The target is a winged helix-turn-helix transcriptional regulator from Sphingomonadales, possibly a single domain of the full protein.

Target sequence: MSRSFDDEGYLGKRLQDVLALATQQIAQVHAARGLVMPVEGTSTLHALAPGTRRSLTEIARQLGQSHQLIAQRLQRLVQQGLATKTADPNDGRRSEYQLTSLGVEQWEILDHFMDDVAIVNRRLFEEIGCDLVAALDAMAKALKHQDYRSRFAEQFAPERLPTT

Starting binder sequence: MYSERFEKLISLIASEAYEELEKYAEEIESELSDDDADIFYDFLGDLDLLAEKFKNYSPEEALEKMEKYVREKFGDDFLDLI

Structure prediction before any mutation:
Amino acid sequence: MSRSFDDEGYLGKRLQDVLALATQQIAQVHAARGLVMPVEGTSTLHALAPGTRRSLTEIARQLGQSHQLIAQRLQRLVQQGLATKTADPNDGRRSEYQLTSLGVEQWEILDHFMDDVAIVNRRLFEEIGCDLVAALDAMAKALKHQDYRSRFAEQFAPERLPTT
Amino acid sequence: MYSERFEKLISLIASEAYEELEKYAEEIESELSDDDADIFYDFLGDLDLLAEKFKNYSPEEALEKMEKYVREKFGDDFLDLI
Repeated sequence: MSRSFDDEGYLGKRLQDVLALATQQIAQVHAARGLVMPVEGTSTLHALAPGTRRSLTEIARQLGQSHQLIAQRLQRLVQQGLATKTADPNDGRRSEYQLTSLGVEQWEILDHFMDDVAIVNRRLFEEIGCDLVAALDAMAKALKHQDYRSRFAEQFAPERLPTT
Repeated sequence: MYSERFEKLISLIASEAYEELEKYAEEIESELSDDDADIFYDFLGDLDLLAEKFKNYSPEEALEKMEKYVREKFGDDFLDLI
């Protein structure tokens, strides 16, 4: 009998499917709100906060993401006219980033959108009877504490070969 | 002639080995102060642009041209640091 994709053995597949669905739906709302950057670049834009000047390493450290990835995202924001890259007046070998006026407008739209998403998600979690963020955090913590290899070893004795 | 790290960075950029480049760049960055790391990533960005600009030169000639540019902009002390 073939196994259904709905069982607990396909947790990874089910998580991936839900993530893909939510990401696709959020991208449509994101665009409808007038945000002009891809969803993947929004955290980088938000980290530039209006009225501040930030270096690449400060942004990467704040977001906990690789410096190469943040460099690529900052380059995209500069290309779109949402940020400027300027030489540090104290050391011309180093660059700083700040929002343009268009970037500030986009930042404000994004900041309000993030608040709205939190409200919508809270109502969604009430509907399904599960605080999904809390559940995901608990699962991640449990897996960091005791990984799957250990959990399999704890649950199952060695298989016994059948005798004839 | 050129530092081993400088030649390796250029080789990784020229071969478009970006996953390996990211890992190697993080190794170098871990040895740097925050200020030097900011400079290092600007330097990598310039190397990427220069590698495209000099893609039709021999590897040795491209290295020479790129080294001259980065010495002028970033200084000898920075090149010795990495």

All structures and binding effects described here were computed, and none was measured.

The first variant, E22V+D38N, underperformed the starting design in silico. It removed a negative charge from each of the binder's helices 2 and 3. Neither design could be placed reliably on the target, so there were no contacts to explain the drop, and the starting design remained the current lead.

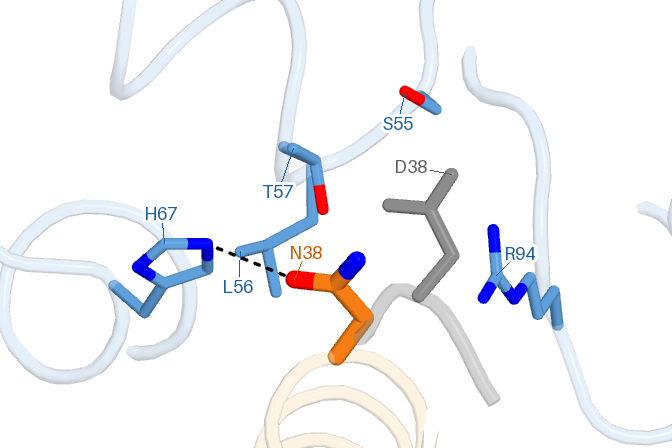
D38N is shown near target residues S55, L56, T57, H67 and R94, with the old side chain gray, the new one orange and the target blue, as in all the close-ups. The close-ups each come from a single predicted structure, whose polar contacts are dashed; only those that persist from model to model count as bonds in the text.

G45E, in helix 3, was predicted to boost binding. With glycine there, the binder had no well-defined position on the target, whereas the glutamate formed a salt bridge with K85 on a target strand. That charge pair probably helped anchor the binder, and replacing a flexible glycine may also have steadied the helix. This variant became the current lead.

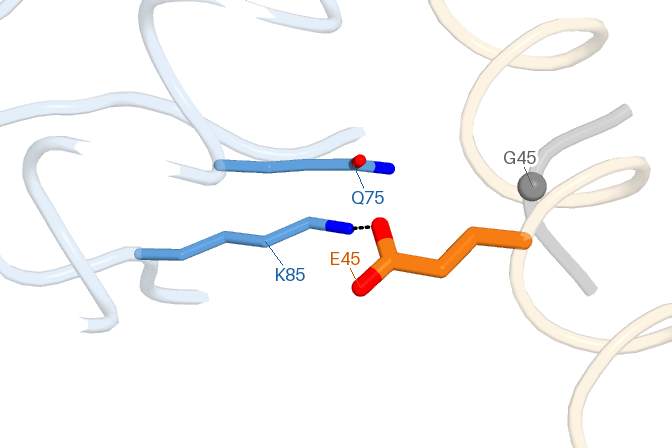
G45E is shown with target residues Q75 and K85.

Reversing that charge with E45K was predicted to be strongly deleterious. The salt bridge to the target's K85 disappeared, and the binding mode became uncertain again. Lysine suits a helix well, so the likelier problem was a positive charge placed opposite another positive charge. E45 stayed.

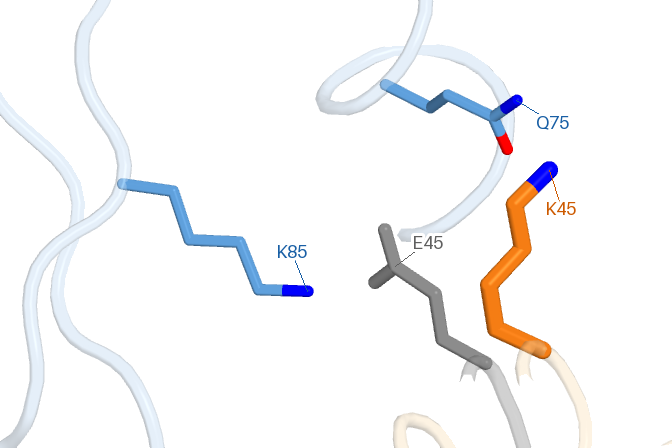
E45K is shown with target residues Q75 and K85.

D34E+E45Q, both in helix 3, was predicted to diminish binding. The longer acid at binder position 34 kept the salt bridge to the target's R61, while glutamine at 45 offered the target's K85 only a hydrogen bond. Losing the charge pair was a plausible cause, in line with the lysine result, although a cost from lengthening D34 could not be excluded. Neither mutation was kept.

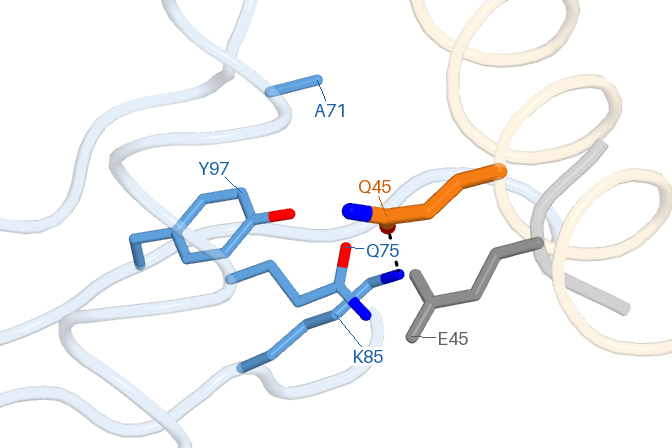
E45Q is shown with target residues A71, Q75, K85 and Y97.

Next came D35H+D42N, also in helix 3, which outperformed the current lead in silico. Binder D35 had formed a salt bridge with the target's R94. Histidine instead hydrogen-bonded to D91 and lay against both D91 and R94 in the same target loop. Binder D42 had formed a salt bridge with the target's K85, rested against R94 and hydrogen-bonded to the side chain and backbone of S95. Asparagine made hydrogen bonds to K85, S95 and the backbone of R93. Elsewhere, binder F74 gained a backbone hydrogen bond to the target's R93.

Giving up salt bridges was therefore not always costly. The target loop carries an acid and backbone carbonyls as well as arginines, so side chains able to donate hydrogen bonds may have matched it better than aspartates. The credit could not be divided between the mutations, and both were carried forward.

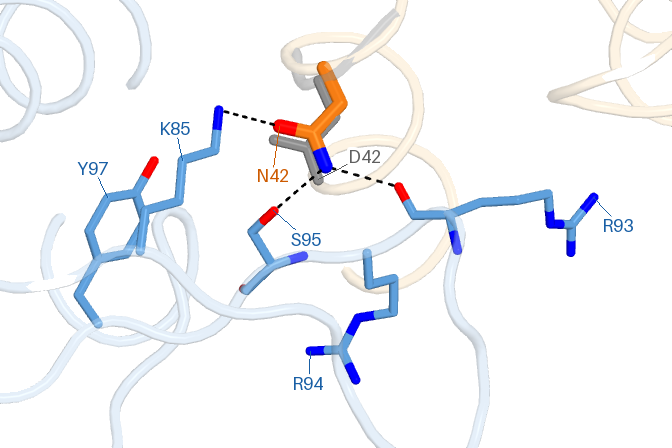
D42N is shown with target residues K85, R93, R94, S95 and Y97.

E26D, in helix 2, was predicted to be neutral. Both the glutamate and the shorter aspartate only grazed the target's Q68, so there was apparently little to gain or lose. The current lead kept E26.

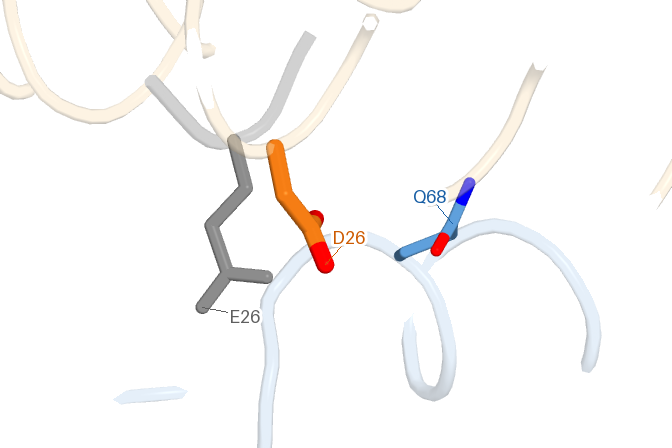
E26D is shown with target residue Q68.

The helix 3 mutation A37I was predicted to be beneficial. Alanine had scarcely reached the target's T57 and H67, while isoleucine settled against both. The larger nonpolar side chain probably filled spare room between these helical residues, where a threonine methyl group and a histidine ring can offer surface for close packing. Binder D77 also gained a salt bridge with the target's R93. I37 joined the current lead.

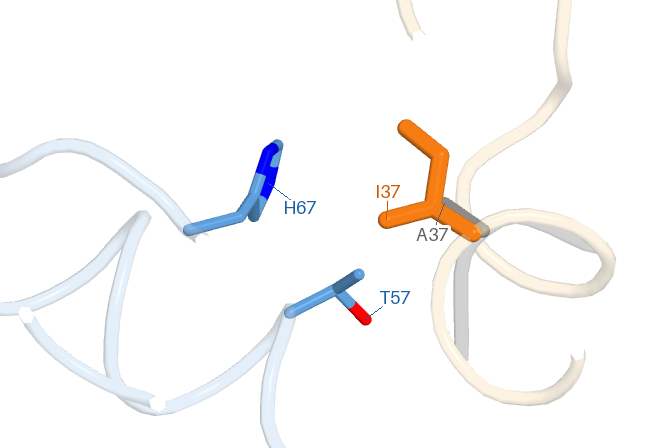
A37I is shown with target residues T57 and H67.

With D34Q+D38T, binding was predicted to diminish sharply. Binder D34 had rested against the target's T57 and formed a salt bridge with R61. Binder D38 had hydrogen-bonded to the side chains of the target's S55 and T57 and to the backbone of L56 and T57. It had also nestled against T57 and R94, forming a salt bridge with the latter.

With both helix 3 acids replaced, the model no longer gave a dependable complex. Aspartate is well suited to the start of a helix, as at the target's L56 and T57, where backbone NH groups need acceptors, and threonine probably could not fill that role. The share of the loss due to each mutation was unresolved, and both were discarded.

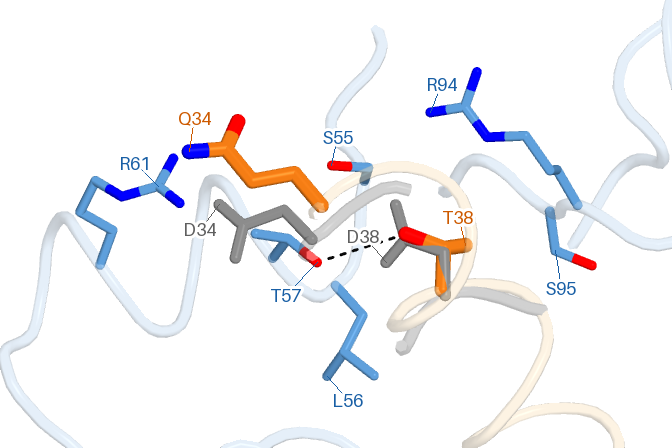
D38T and D34Q are shown with target residues S55, L56, T57, R61, R94 and S95.

Y57L, in a binder loop, was predicted to leave binding essentially unchanged. Neither tyrosine nor leucine made lasting contact with the target. The salt bridge from binder D77 to the target's R93 was lost without an evident penalty, which suggested that it contributed little and that the earlier gain from A37I came mainly from packing. The mutation was not adopted.

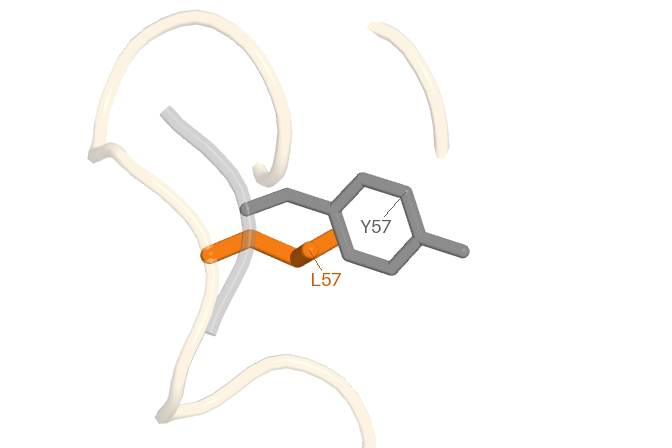
Y57L is shown with no target residue close enough to be drawn.

N42Y underperformed the current lead by a wide margin in silico. The helix 3 asparagine had hydrogen-bonded to the target's K85, S95 and R93 backbone, whereas tyrosine merely leaned against K85 and R93. This site seemed to need compact polar groups in the right places, and contact with a bulky ring was apparently a poor substitute. N42 was retained.

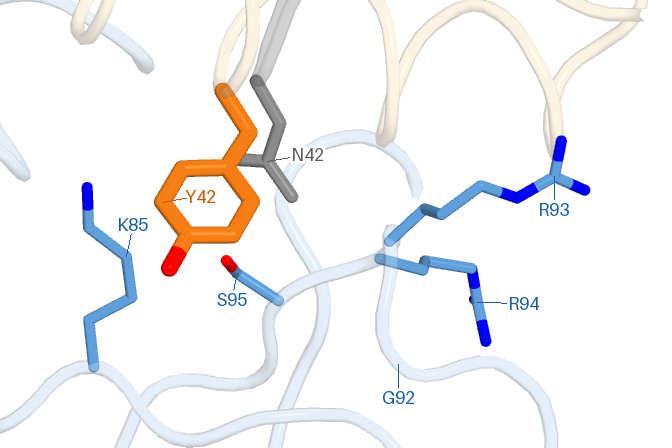
N42Y is shown with target residues K85, G92, R93, R94 and S95.

D38N, this time alone, was predicted to be deleterious. Asparagine still touched the target's R94, but it lost the salt bridge, the contact with T57 and the hydrogen bonds to S55, L56 and T57. Other binder residues let go as well: D34 from the target's T57, H35 from D91 and D77 from R93.

Asparagine is nearly the same size as aspartate, but it lacks the charge and swaps an accepting oxygen for a donating NH2. This pointed to the carboxylate itself as the important feature, and the wider losses suggested that it helped seat the whole helix. The current lead kept D38.

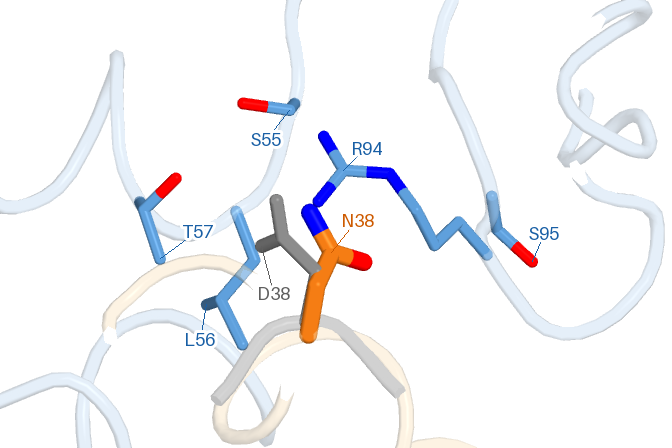
D38N is shown with target residues S55, L56, T57, R94 and S95.

In helix 4, F74Y was predicted to be neutral. Either aromatic residue lay against the target's R93 and kept the backbone hydrogen bond to it. The added hydroxyl found no new partner on the target, and F74 stayed.

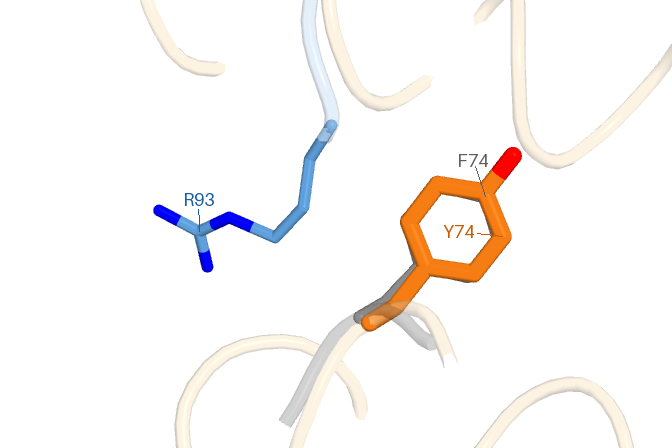
F74Y is shown with target residue R93.

E22N+D38Y was predicted to be severely deleterious. Binder E22 had rested against the target's Q68, and D38 had held its network with the target's S55, L56, T57 and R94. After the mutations, no trustworthy docked arrangement remained. A large uncharged ring in place of D38 was the likelier culprit, given the cost of even asparagine there, but E22N was not tested separately. Both were dropped.

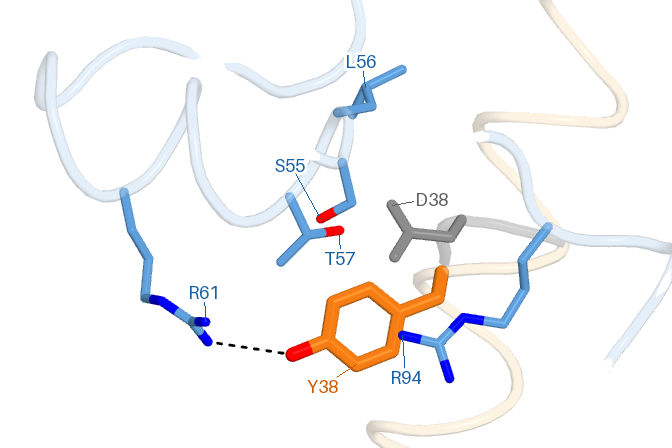
D38Y is shown with target residues S55, L56, T57, R61 and R94.

For E22Y, in helix 2, the prediction was no appreciable change in binding. Tyrosine preserved the contact with the target's Q68 and added a hydrogen bond to Q72. The contacts did not explain why this brought no gain, though a new hydrogen bond may do little more than replace one to water. The current lead was unchanged.

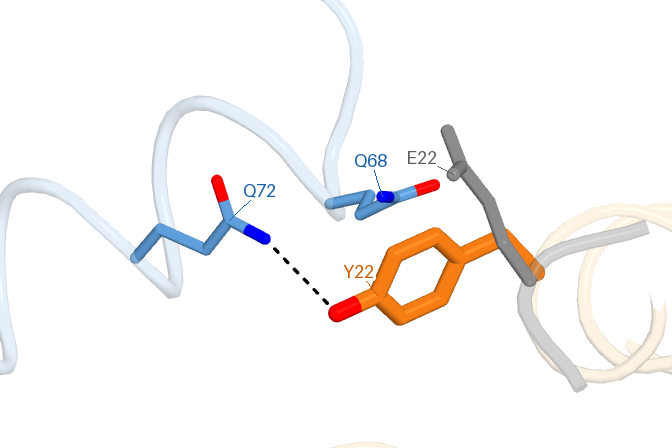
E22Y is shown with target residues Q68 and Q72.

D38E+Y41F, both in helix 3, underperformed in silico. Glutamate kept the hydrogen bonds to the target's S55 and T57 side chains, the contact with T57 and R94, and the salt bridge to R94. However, it lost the hydrogen bonds to the L56 and T57 backbone. Binder D34 also slipped off the target's T57, and H35 off D91. Phenylalanine at 41 sat against the target's L56, H67, Q68 and A71, just as tyrosine had.

The extra methylene at 38 probably put the carboxylate out of register with the target backbone, although an effect of the missing tyrosine hydroxyl could not be ruled out. Neither mutation was kept.

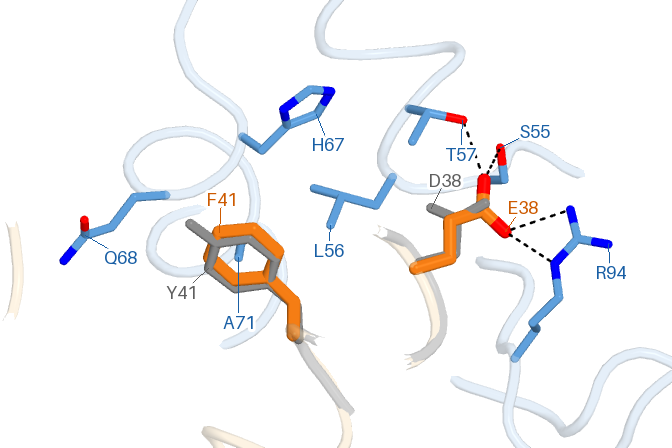
D38E and Y41F are shown with target residues S55, L56, T57, H67, Q68, A71 and R94.

The best design overall carried D35H+A37I+D42N+G45E. It far outperformed the starting design in silico and had a confidently modelled interface.

Final binder sequence: MYSERFEKLISLIASEAYEELEKYAEEIESELSDHDIDIFYNFLEDLDLLAEKFKNYSPEEALEKMEKYVREKFGDDFLDLI

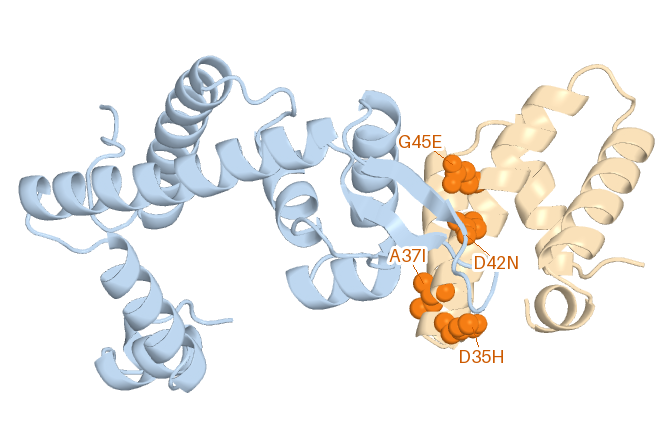
The whole final complex is shown with the target pale blue, the binder pale orange and the side chains that differ from the start as orange spheres.

For this target, the predictions favored an interface built around binder helix 3. Position 38 called for aspartate, whose short, charged side chain reached the target's S55, the L56 and T57 backbone, and R94 together. Position 45 did best with glutamate opposite the target's K85, and the retained D34 paired with R61. Along the target's D91 to S95 stretch, the favored combination was histidine at 35 and a small, neutral, hydrogen-bonding asparagine at 42.

Nonpolar packing complemented these polar contacts, with isoleucine at 37 against the target's T57 and H67 and an aromatic ring at 41 against L56, H67, Q68 and A71. Binder E29 at the target's H67 and I39 at R93 and R94 also contributed contacts but were never varied. The single mutations tried at binder positions 22, 26, 57 and 74 made little predicted difference. The predictions argued against a positive charge at 45, a bulky ring at 42, and any replacement tried for D38, even one as similar as asparagine.